The target was a bacterial ABM domain-containing protein.

Target sequence: MIAVIFEVTLADGGRDGYLQRAARLAEQLGTMDGFVSIERFQSLNRPDRLLSLSFWRDEAALAAWRKLESHRMAQAAGRGGLFADYRLRVAAVLRDYGMHDRHQAPPDSLEAHSA

Starting nanobody (numbered sequentially, not by an antibody scheme): QVQLQESGGGLVAAGGSLRLSCAASGNKFRLNAMGWYRQAPGKERELVASITNDGRTYYADSVKGRFTISRDNAKNTVYLAMASLKPEDTAVYYCAAALVTISGRRELLEPEANYWGQGTQVTVSS

Backbone model:
């Protein structure tokens, strides 16, 4: 599973325009094979700073998304007026577990949780 | 193509009740939020109520305690039960839906809405 971490600092007055473009982008994401999920967060300390976190089955699925013209145009529009700055990280998910789903929890976490 | 179809509007006496329905069709994945906006003549469109796919709700202060929003995810339908209606509730009511919203917010923000219905008129006579 691949995580895509998109950090953006909005330009002044760019919030509504970003949210509108993000809404159109989300519609295109829903048609992509291998797309798993996306969620957006706002920084508590910096209201102009947003995080978009998405998950993908594999790099091949993500590569198809990166080739989409609409995705490239959305990034260019962001640079053209809606973003003061941005940063993108692509990472492999090494382990995926939670409070209740413990299958991929490391052994030391399993021991502490069960004590 | 996703379409939102409102129903249940009409004319009602003050103190009366109405139930609005909005059915979504054509979506391939779950709508993260659905809700109702309204626009009275000469006023800006305002958020009335919204509900997330996991059941978290928002209500405008003007409708708290009188309106109840609910959602049937299996039918892709959102409902607005309106009770104790007042003449100031007279407006065109628009269904709205969003695919992705900012986590932690209950409100369906207008720029986040992907889809809008055509609107249904609610008229409350004094």
């Amino acid at each position: 599973m691949i995580a895509v971490i998109f950090e953006v600092t909005l330009a002044d007055g760019g919030r509504d325009g970003y949210l509108q473009r993000a809404a159109r982008l989300a519609e295109q994401l829903g048609t992509m094979d291998g797309f798993v999920s996306i969620e957006r967060f706002q920084s508590l300390n910096r209201p102009d700073r947003l995080l978009s976190l998405s998950f993908w089955r594999d790099e091949a699925a993500l590569a198809a998304w990166r080739k989409l013209e609409s995705h490239r145009m959305a990034q260019a529009a962001g640079r053209g007026g809606l973003f003061a700055d941005y940063r993108l990280r692509v990472a492999a998910v090494l382990r995926d577990y939670g409070m209740h789903d413990r299958h991929q929890a490391p052994p030391d976490s399993l021991e502490a949780h069960s004590a | 193509q996703v379409q939102l179809q409102e129903s249940g509007g009409g004319l009602v006496a003050a103190g009366g009740s109405l139930r609005l329905s909005c059915a979504a069709s054509g979506n391939k994945f779950r709508l993260n939020a659905m809700g109702w906006y309204r626009q009275a003549p000469g006023k800006e469109r305002e958020l009335v109520a919204s509900i997330t796919n996991d059941g978290r709700t928002y209500y405008a202060d003007s409708v708290k305690g009188r309106f109840t929003i609910s959602r049937d995810n299996a039918k892709n339908t959102v409902y607005l039960a309106m009770a104790s209606l007042k003449p100031e509730d007279t407006a065109v009511y628009y269904c709205a839906a969003a695919l992705v919203t900012i986590s932690g917010r209950r409100e369906l923000l207008e720029p986040e809405a992907n889809y809008w219905g055509q609107g249904t008129q609610v008229t409350v006579s004094s």

All structures and outcomes described here were computational predictions, not measurements.

## Mutant 1

The binder's leucine 31 was mutated to isoleucine and glutamate 112 to serine. Leu31 had made no consistent target contact, whereas Glu112 rested against the target's Leu19. Together, the mutations severely compromised predicted affinity. No reliable binding pose emerged, and neither mutation could be singled out.

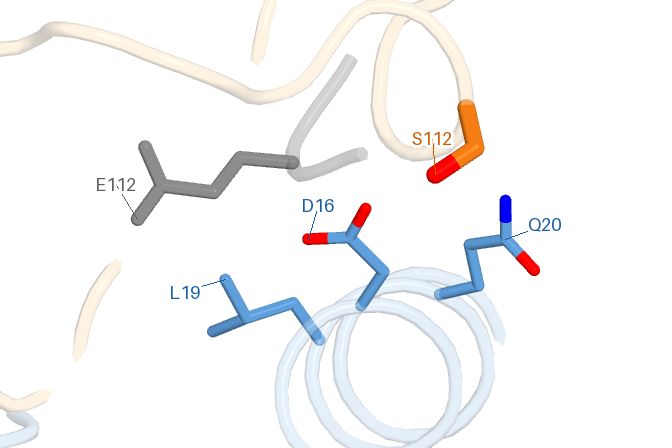
Glutamate 112 to serine (old side chain gray, new orange), overlaid on the parent pose near the target's Asp16, Leu19 and Gln20 (blue). Each close-up shows one of several predicted models, with close polar atoms joined by dashes; only those that persist from model to model count as bonds in the text.

## Mutant 2

Asparagine 32, which lacked a stable contact, was changed to glutamine, and leucine 109, which grazed the target's Leu19, to tyrosine. Predicted affinity increased, and this mutant became the parent sequence. Gln32 hydrogen-bonded to the backbone of the target's Ile38, while Tyr109 hydrogen-bonded to Asp16 and lay against Asp16 and Leu19. Longer reach and a new hydroxyl may both have helped, although neighbouring contacts also shifted.

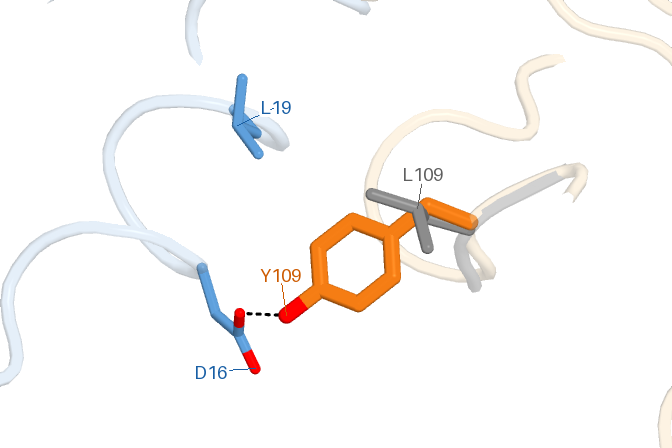
Leucine 109 to tyrosine, with the target's Asp16 and Leu19.

## Mutant 3

Proline 111 to threonine was combined with tyrosine 115 to phenylalanine; the original residues contacted the target's Asp16 and Glu27, respectively. The predicted effect was much weaker binding. Thr111 only brushed Leu19, Gln20 and Ala23, and Phe115 held no lasting contact. Loss of either the rigid proline ring or the tyrosine hydroxyl could have loosened the CDR3 loop.

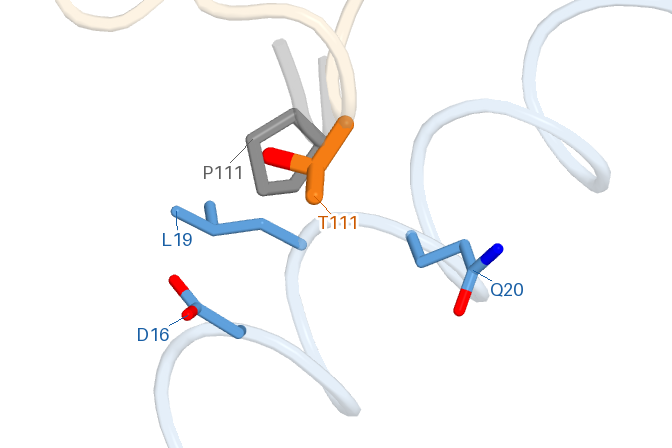
Proline 111 to threonine, with the target's Asp16, Leu19 and Gln20.

## Mutant 4

This mutant changed isoleucine 102 to alanine and glutamate 112 to lysine. Ile102 had packed against the target's Arg40, Phe41 and Gln42, and Glu112 against Leu19. Modelled binding worsened greatly, and no dependable pose was found. Either the lost hydrophobic bulk or the charge reversal could have been responsible.

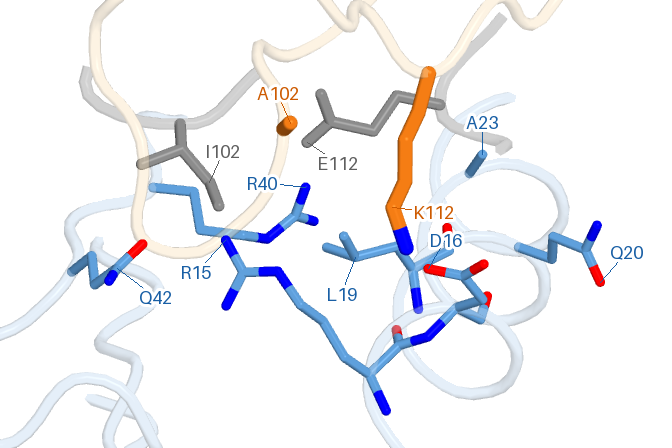
Isoleucine 102 to alanine and glutamate 112 to lysine, overlaid on the parent pose near the target's Leu19, Arg40 and Gln42.

## Mutant 5

The binder's arginine 105, which sat close to the target's Arg15, was mutated to glutamine. This improved predicted affinity, and the mutation joined the parent sequence. Gln105 made only marginal contact with Arg15, so the gain probably came from relieving repulsion between two positive charges.

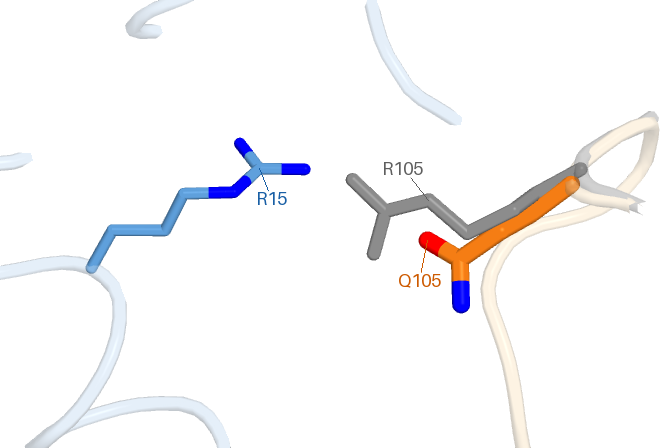
Arginine 105 to glutamine, with the target's Arg15.

## Mutant 6

Tyrosine 109 was mutated to arginine and proline 111 to phenylalanine. In the current parent, Tyr109 no longer held a steady contact, while Pro111 lay against the target's Asp16. Computed affinity decreased. Phe111 reached Asp16, Leu19 and Gln20, but Arg109 placed a positive charge near Arg15, and the binder's Ile102, Glu112 and Asn114 each lost a contact. Renewed repulsion or displacement of the loop may have outweighed the added packing.

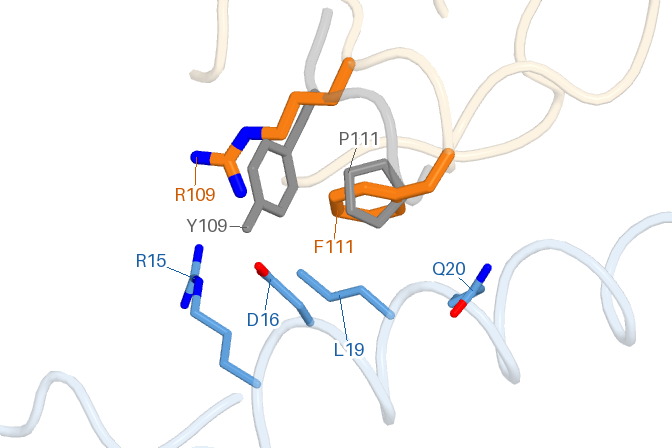
Proline 111 to phenylalanine and tyrosine 109 to arginine, with the target's Arg15, Asp16, Leu19 and Gln20.

## Mutant 7

Proline 111, beside the target's Asp16, became glutamate, and asparagine 114 became serine. Asn114 had both packed against and hydrogen-bonded to the target's Ala23 (through its backbone) and Glu27. Binding was expected to be far weaker, and the mutant had no credible pose. Glutamate might have repelled Asp16, and serine might have been too short to make both bonds.

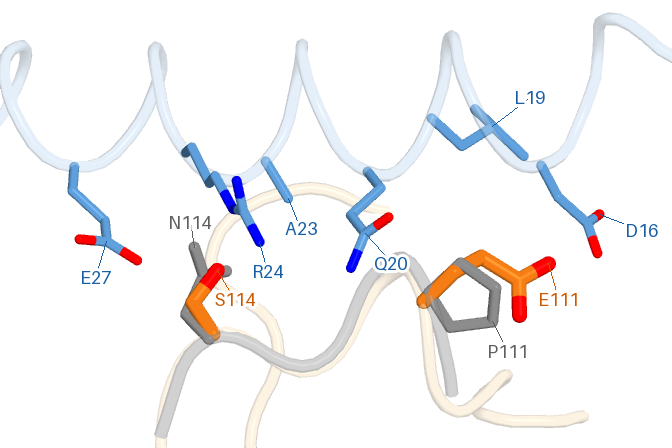
Proline 111 to glutamate and asparagine 114 to serine, overlaid on the parent pose near the target's Asp16, Ala23 and Glu27.

## Mutant 8

Tyrosine 115, by now only skimming the target's Glu27, was mutated to tryptophan. Predicted binding held roughly level, and the parent sequence was retained. Trp115 packed against Glu27, but the binder's Leu99 lost its contact with that residue, so one contact appeared simply to replace another.

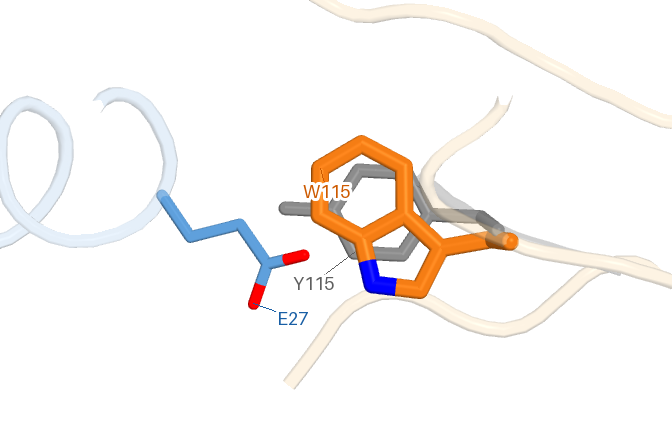
Tyrosine 115 to tryptophan, with the target's Glu27.

## Mutant 9

Serine 103 to tyrosine was paired with proline 111 to asparagine. Ser103 had hydrogen-bonded to the target's Glu39, packed against Glu39 and Phe41, and formed a backbone-to-backbone hydrogen bond with Arg40; Pro111 touched Asp16. The pair greatly compromised modelled affinity. Tyr103 kept the Arg40 and Phe41 interactions but lost Glu39, and Asn111 bonded to the Asp16 backbone. The binder's Asn114 also stopped packing against Ala23, suggesting a shift in the loop.

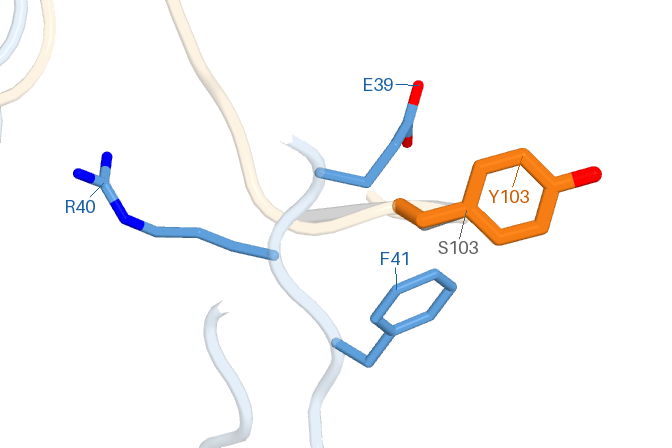
Serine 103 to tyrosine, with the target's Glu39, Arg40 and Phe41.

## Mutant 10

Isoleucine 102, seated against the target's Arg40, Phe41 and Gln42, was mutated to phenylalanine. Predicted affinity fell sharply, and no trustworthy pose remained. Since both residues are hydrophobic, the site probably depended on the particular size and shape of isoleucine.

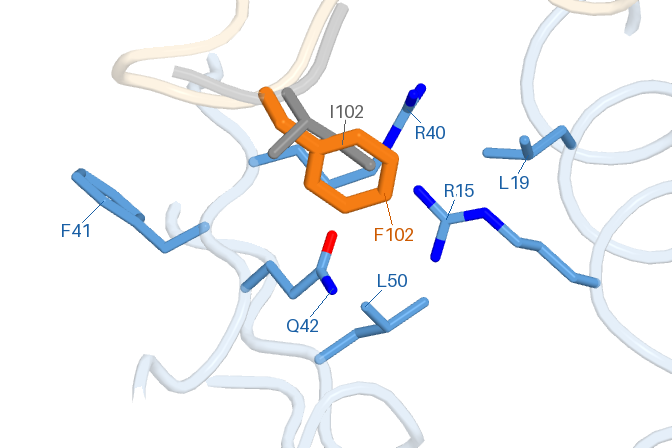
Isoleucine 102 to phenylalanine, with the target's Leu19, Arg40, Phe41 and Gln42.

## Mutant 11

Asparagine 114, which bridged the target's Ala23 and Glu27, was changed to glutamate. The predicted effect was far weaker binding, with no convincing pose. Unlike the asparagine amide, a carboxylate cannot donate hydrogen bonds, and it would presumably have been repelled by Glu27.

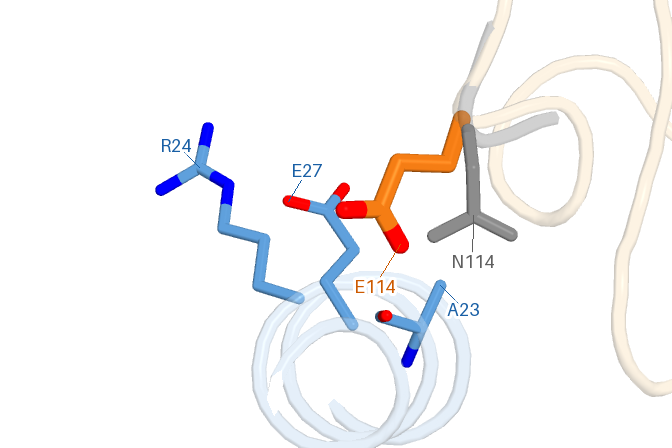
Asparagine 114 to glutamate, overlaid on the parent pose near the target's Ala23, Arg24 and Glu27.

## Mutant 12

In CDR1, phenylalanine 29, which rested on the target's Phe35, was mutated to methionine. Computed binding improved, and the mutation was carried forward. Met29 contacted Gly30 as well as Phe35, and the binder's Tyr115 again packed against Glu27. The flexible chain probably followed this surface better than a rigid ring.

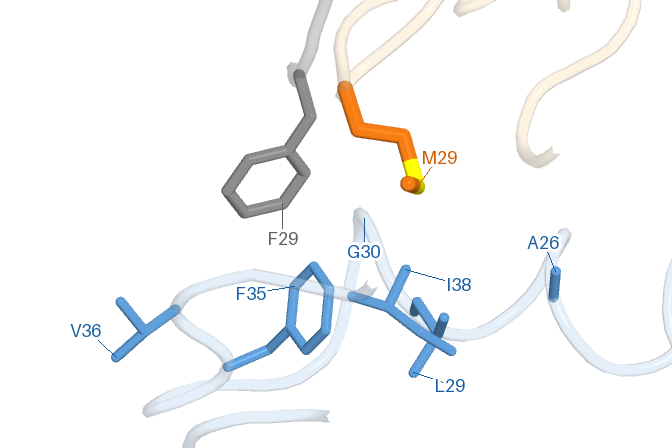
Phenylalanine 29 to methionine, with the target's Gly30 and Phe35.

## Mutant 13

Threonine 101 was changed to glutamate and asparagine 114 to aspartate. Thr101 had lightly touched the target's Arg40, and Asn114 bonded to Ala23 and Glu27. Predicted affinity was severely compromised, and no pose could be assigned with confidence. Aspartate keeps the shape of asparagine but lacks its side-chain donor, consistent with mutant 11, although Glu101 may also have contributed.

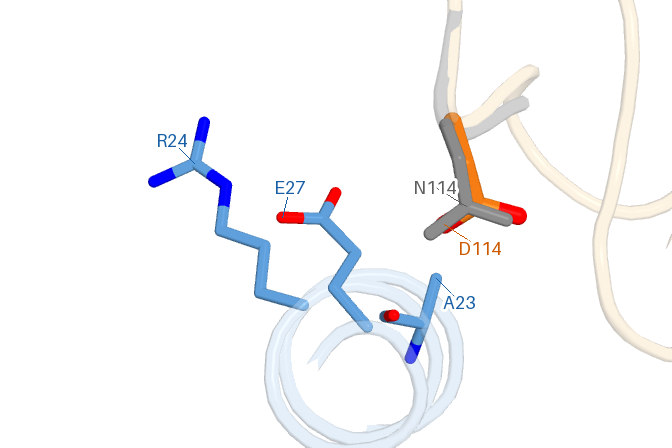
Asparagine 114 to aspartate, overlaid on the parent pose near the target's Ala23, Arg24 and Glu27.

## Mutant 14

Serine 103, in contact with the target's Glu39, Arg40 and Phe41, was mutated to tyrosine, this time alone. Modelled affinity approximately matched that of the parent, which was kept. Tyr103 gave up Glu39 but preserved the Arg40 backbone bond and the Phe41 packing. The Glu39 bond therefore seemed dispensable, and the decline in mutant 9 more probably arose from replacing Pro111.

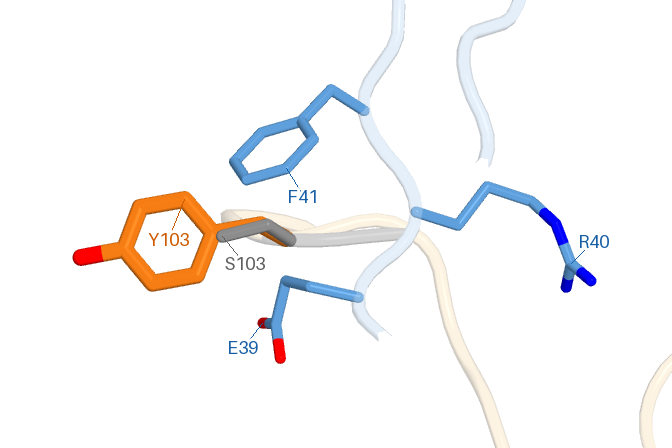
Serine 103 to tyrosine as a single mutation, with the target's Glu39, Arg40 and Phe41.

## Mutant 15

Valine 100, which lay against the target's Arg40, was mutated to alanine. Binding was expected to become much weaker. Ala100 scarcely reached Ala26 and Arg40, and despite some new contacts elsewhere, the binder lost its hydrogen bonds from Gln32 to Ile38 and from Asn114 to Glu27. The valine's bulk apparently helped to position both loops.

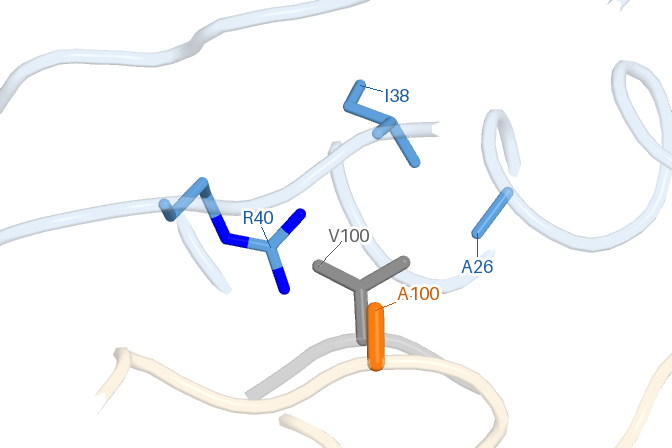
Valine 100 to alanine, with the target's Ala26, Ile38 and Arg40.

## Mutant 16

Glutamate 112, which packed against the target's Leu19, was changed to isoleucine. Predicted binding worsened drastically, leaving no reliable pose. The Leu19 contact did not explain this, since isoleucine should suit a leucine neighbour. Glutamate may instead have supported the loop's conformation or complemented nearby positive charge, which would also fit mutants 1 and 4.

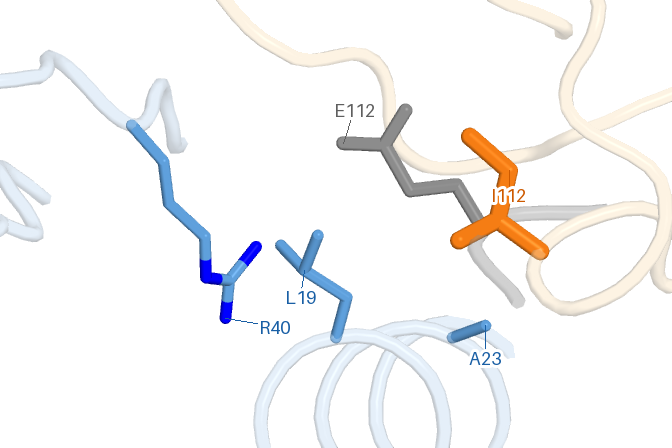
Glutamate 112 to isoleucine, overlaid on the parent pose near the target's Leu19, Ala23 and Arg40.

## Mutant 17

Leucine 99, which covered the target's Ala26 and Glu27, was mutated to methionine. This reduced computed affinity. Met99 retained only the Glu27 contact, suggesting that branched leucine fitted this helical surface better.

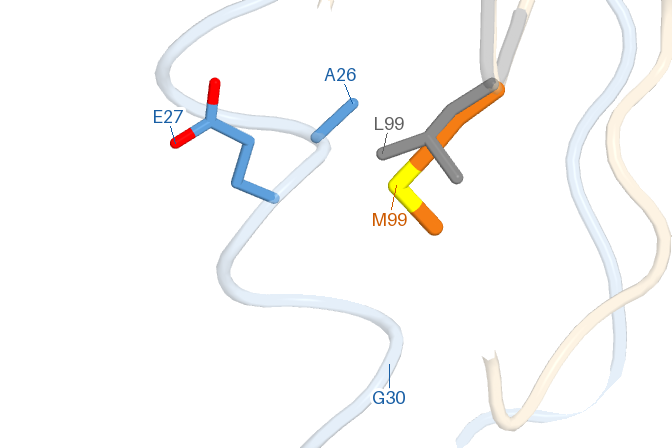
Leucine 99 to methionine, with the target's Ala26, Glu27 and Gly30.

## Preferences of the target

Mutant 12 was the best design, with a confidently modelled interface and far stronger predicted binding than the starting nanobody. It carried phenylalanine 29 to methionine, asparagine 32 to glutamine, arginine 105 to glutamine and leucine 109 to tyrosine.

Final sequence: QVQLQESGGGLVAAGGSLRLSCAASGNKMRLQAMGWYRQAPGKERELVASITNDGRTYYADSVKGRFTISRDNAKNTVYLAMASLKPEDTAVYYCAAALVTISGQRELYEPEANYWGQGTQVTVSS

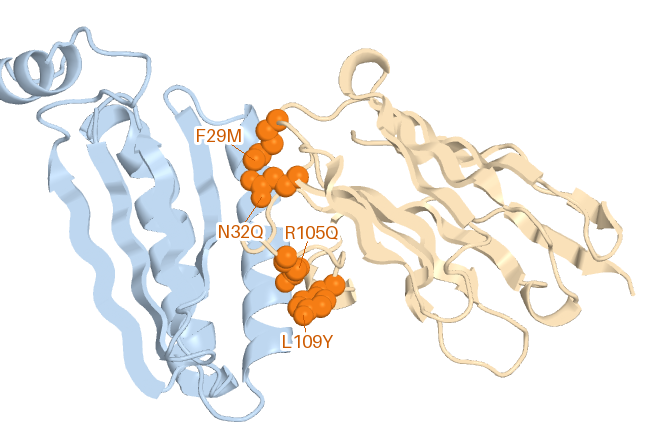
The final complex, with the target pale blue, the binder pale orange and the mutated side chains as orange spheres.

The predictions favored branched aliphatic residues in CDR3: Leu99 against the target's Ala26 and Glu27, and Val100 and Ile102 against the strand around Arg40. They also favored a neutral hydrogen-bond donor at 114, Glu112 beside Leu19, and probably Pro111, although that residue was never changed alone. In CDR1, flexible Met29 suited Gly30 and Phe35, and Gln32 reached the Ile38 backbone, though its benefit was not separated from that of Tyr109. Position 103 tolerated tyrosine with its backbone bond intact, and 115 tolerated tryptophan. The models disfavored positive charge near the target's Arg15, an acid at binder position 114, a smaller residue at 100 and an aromatic ring at 102.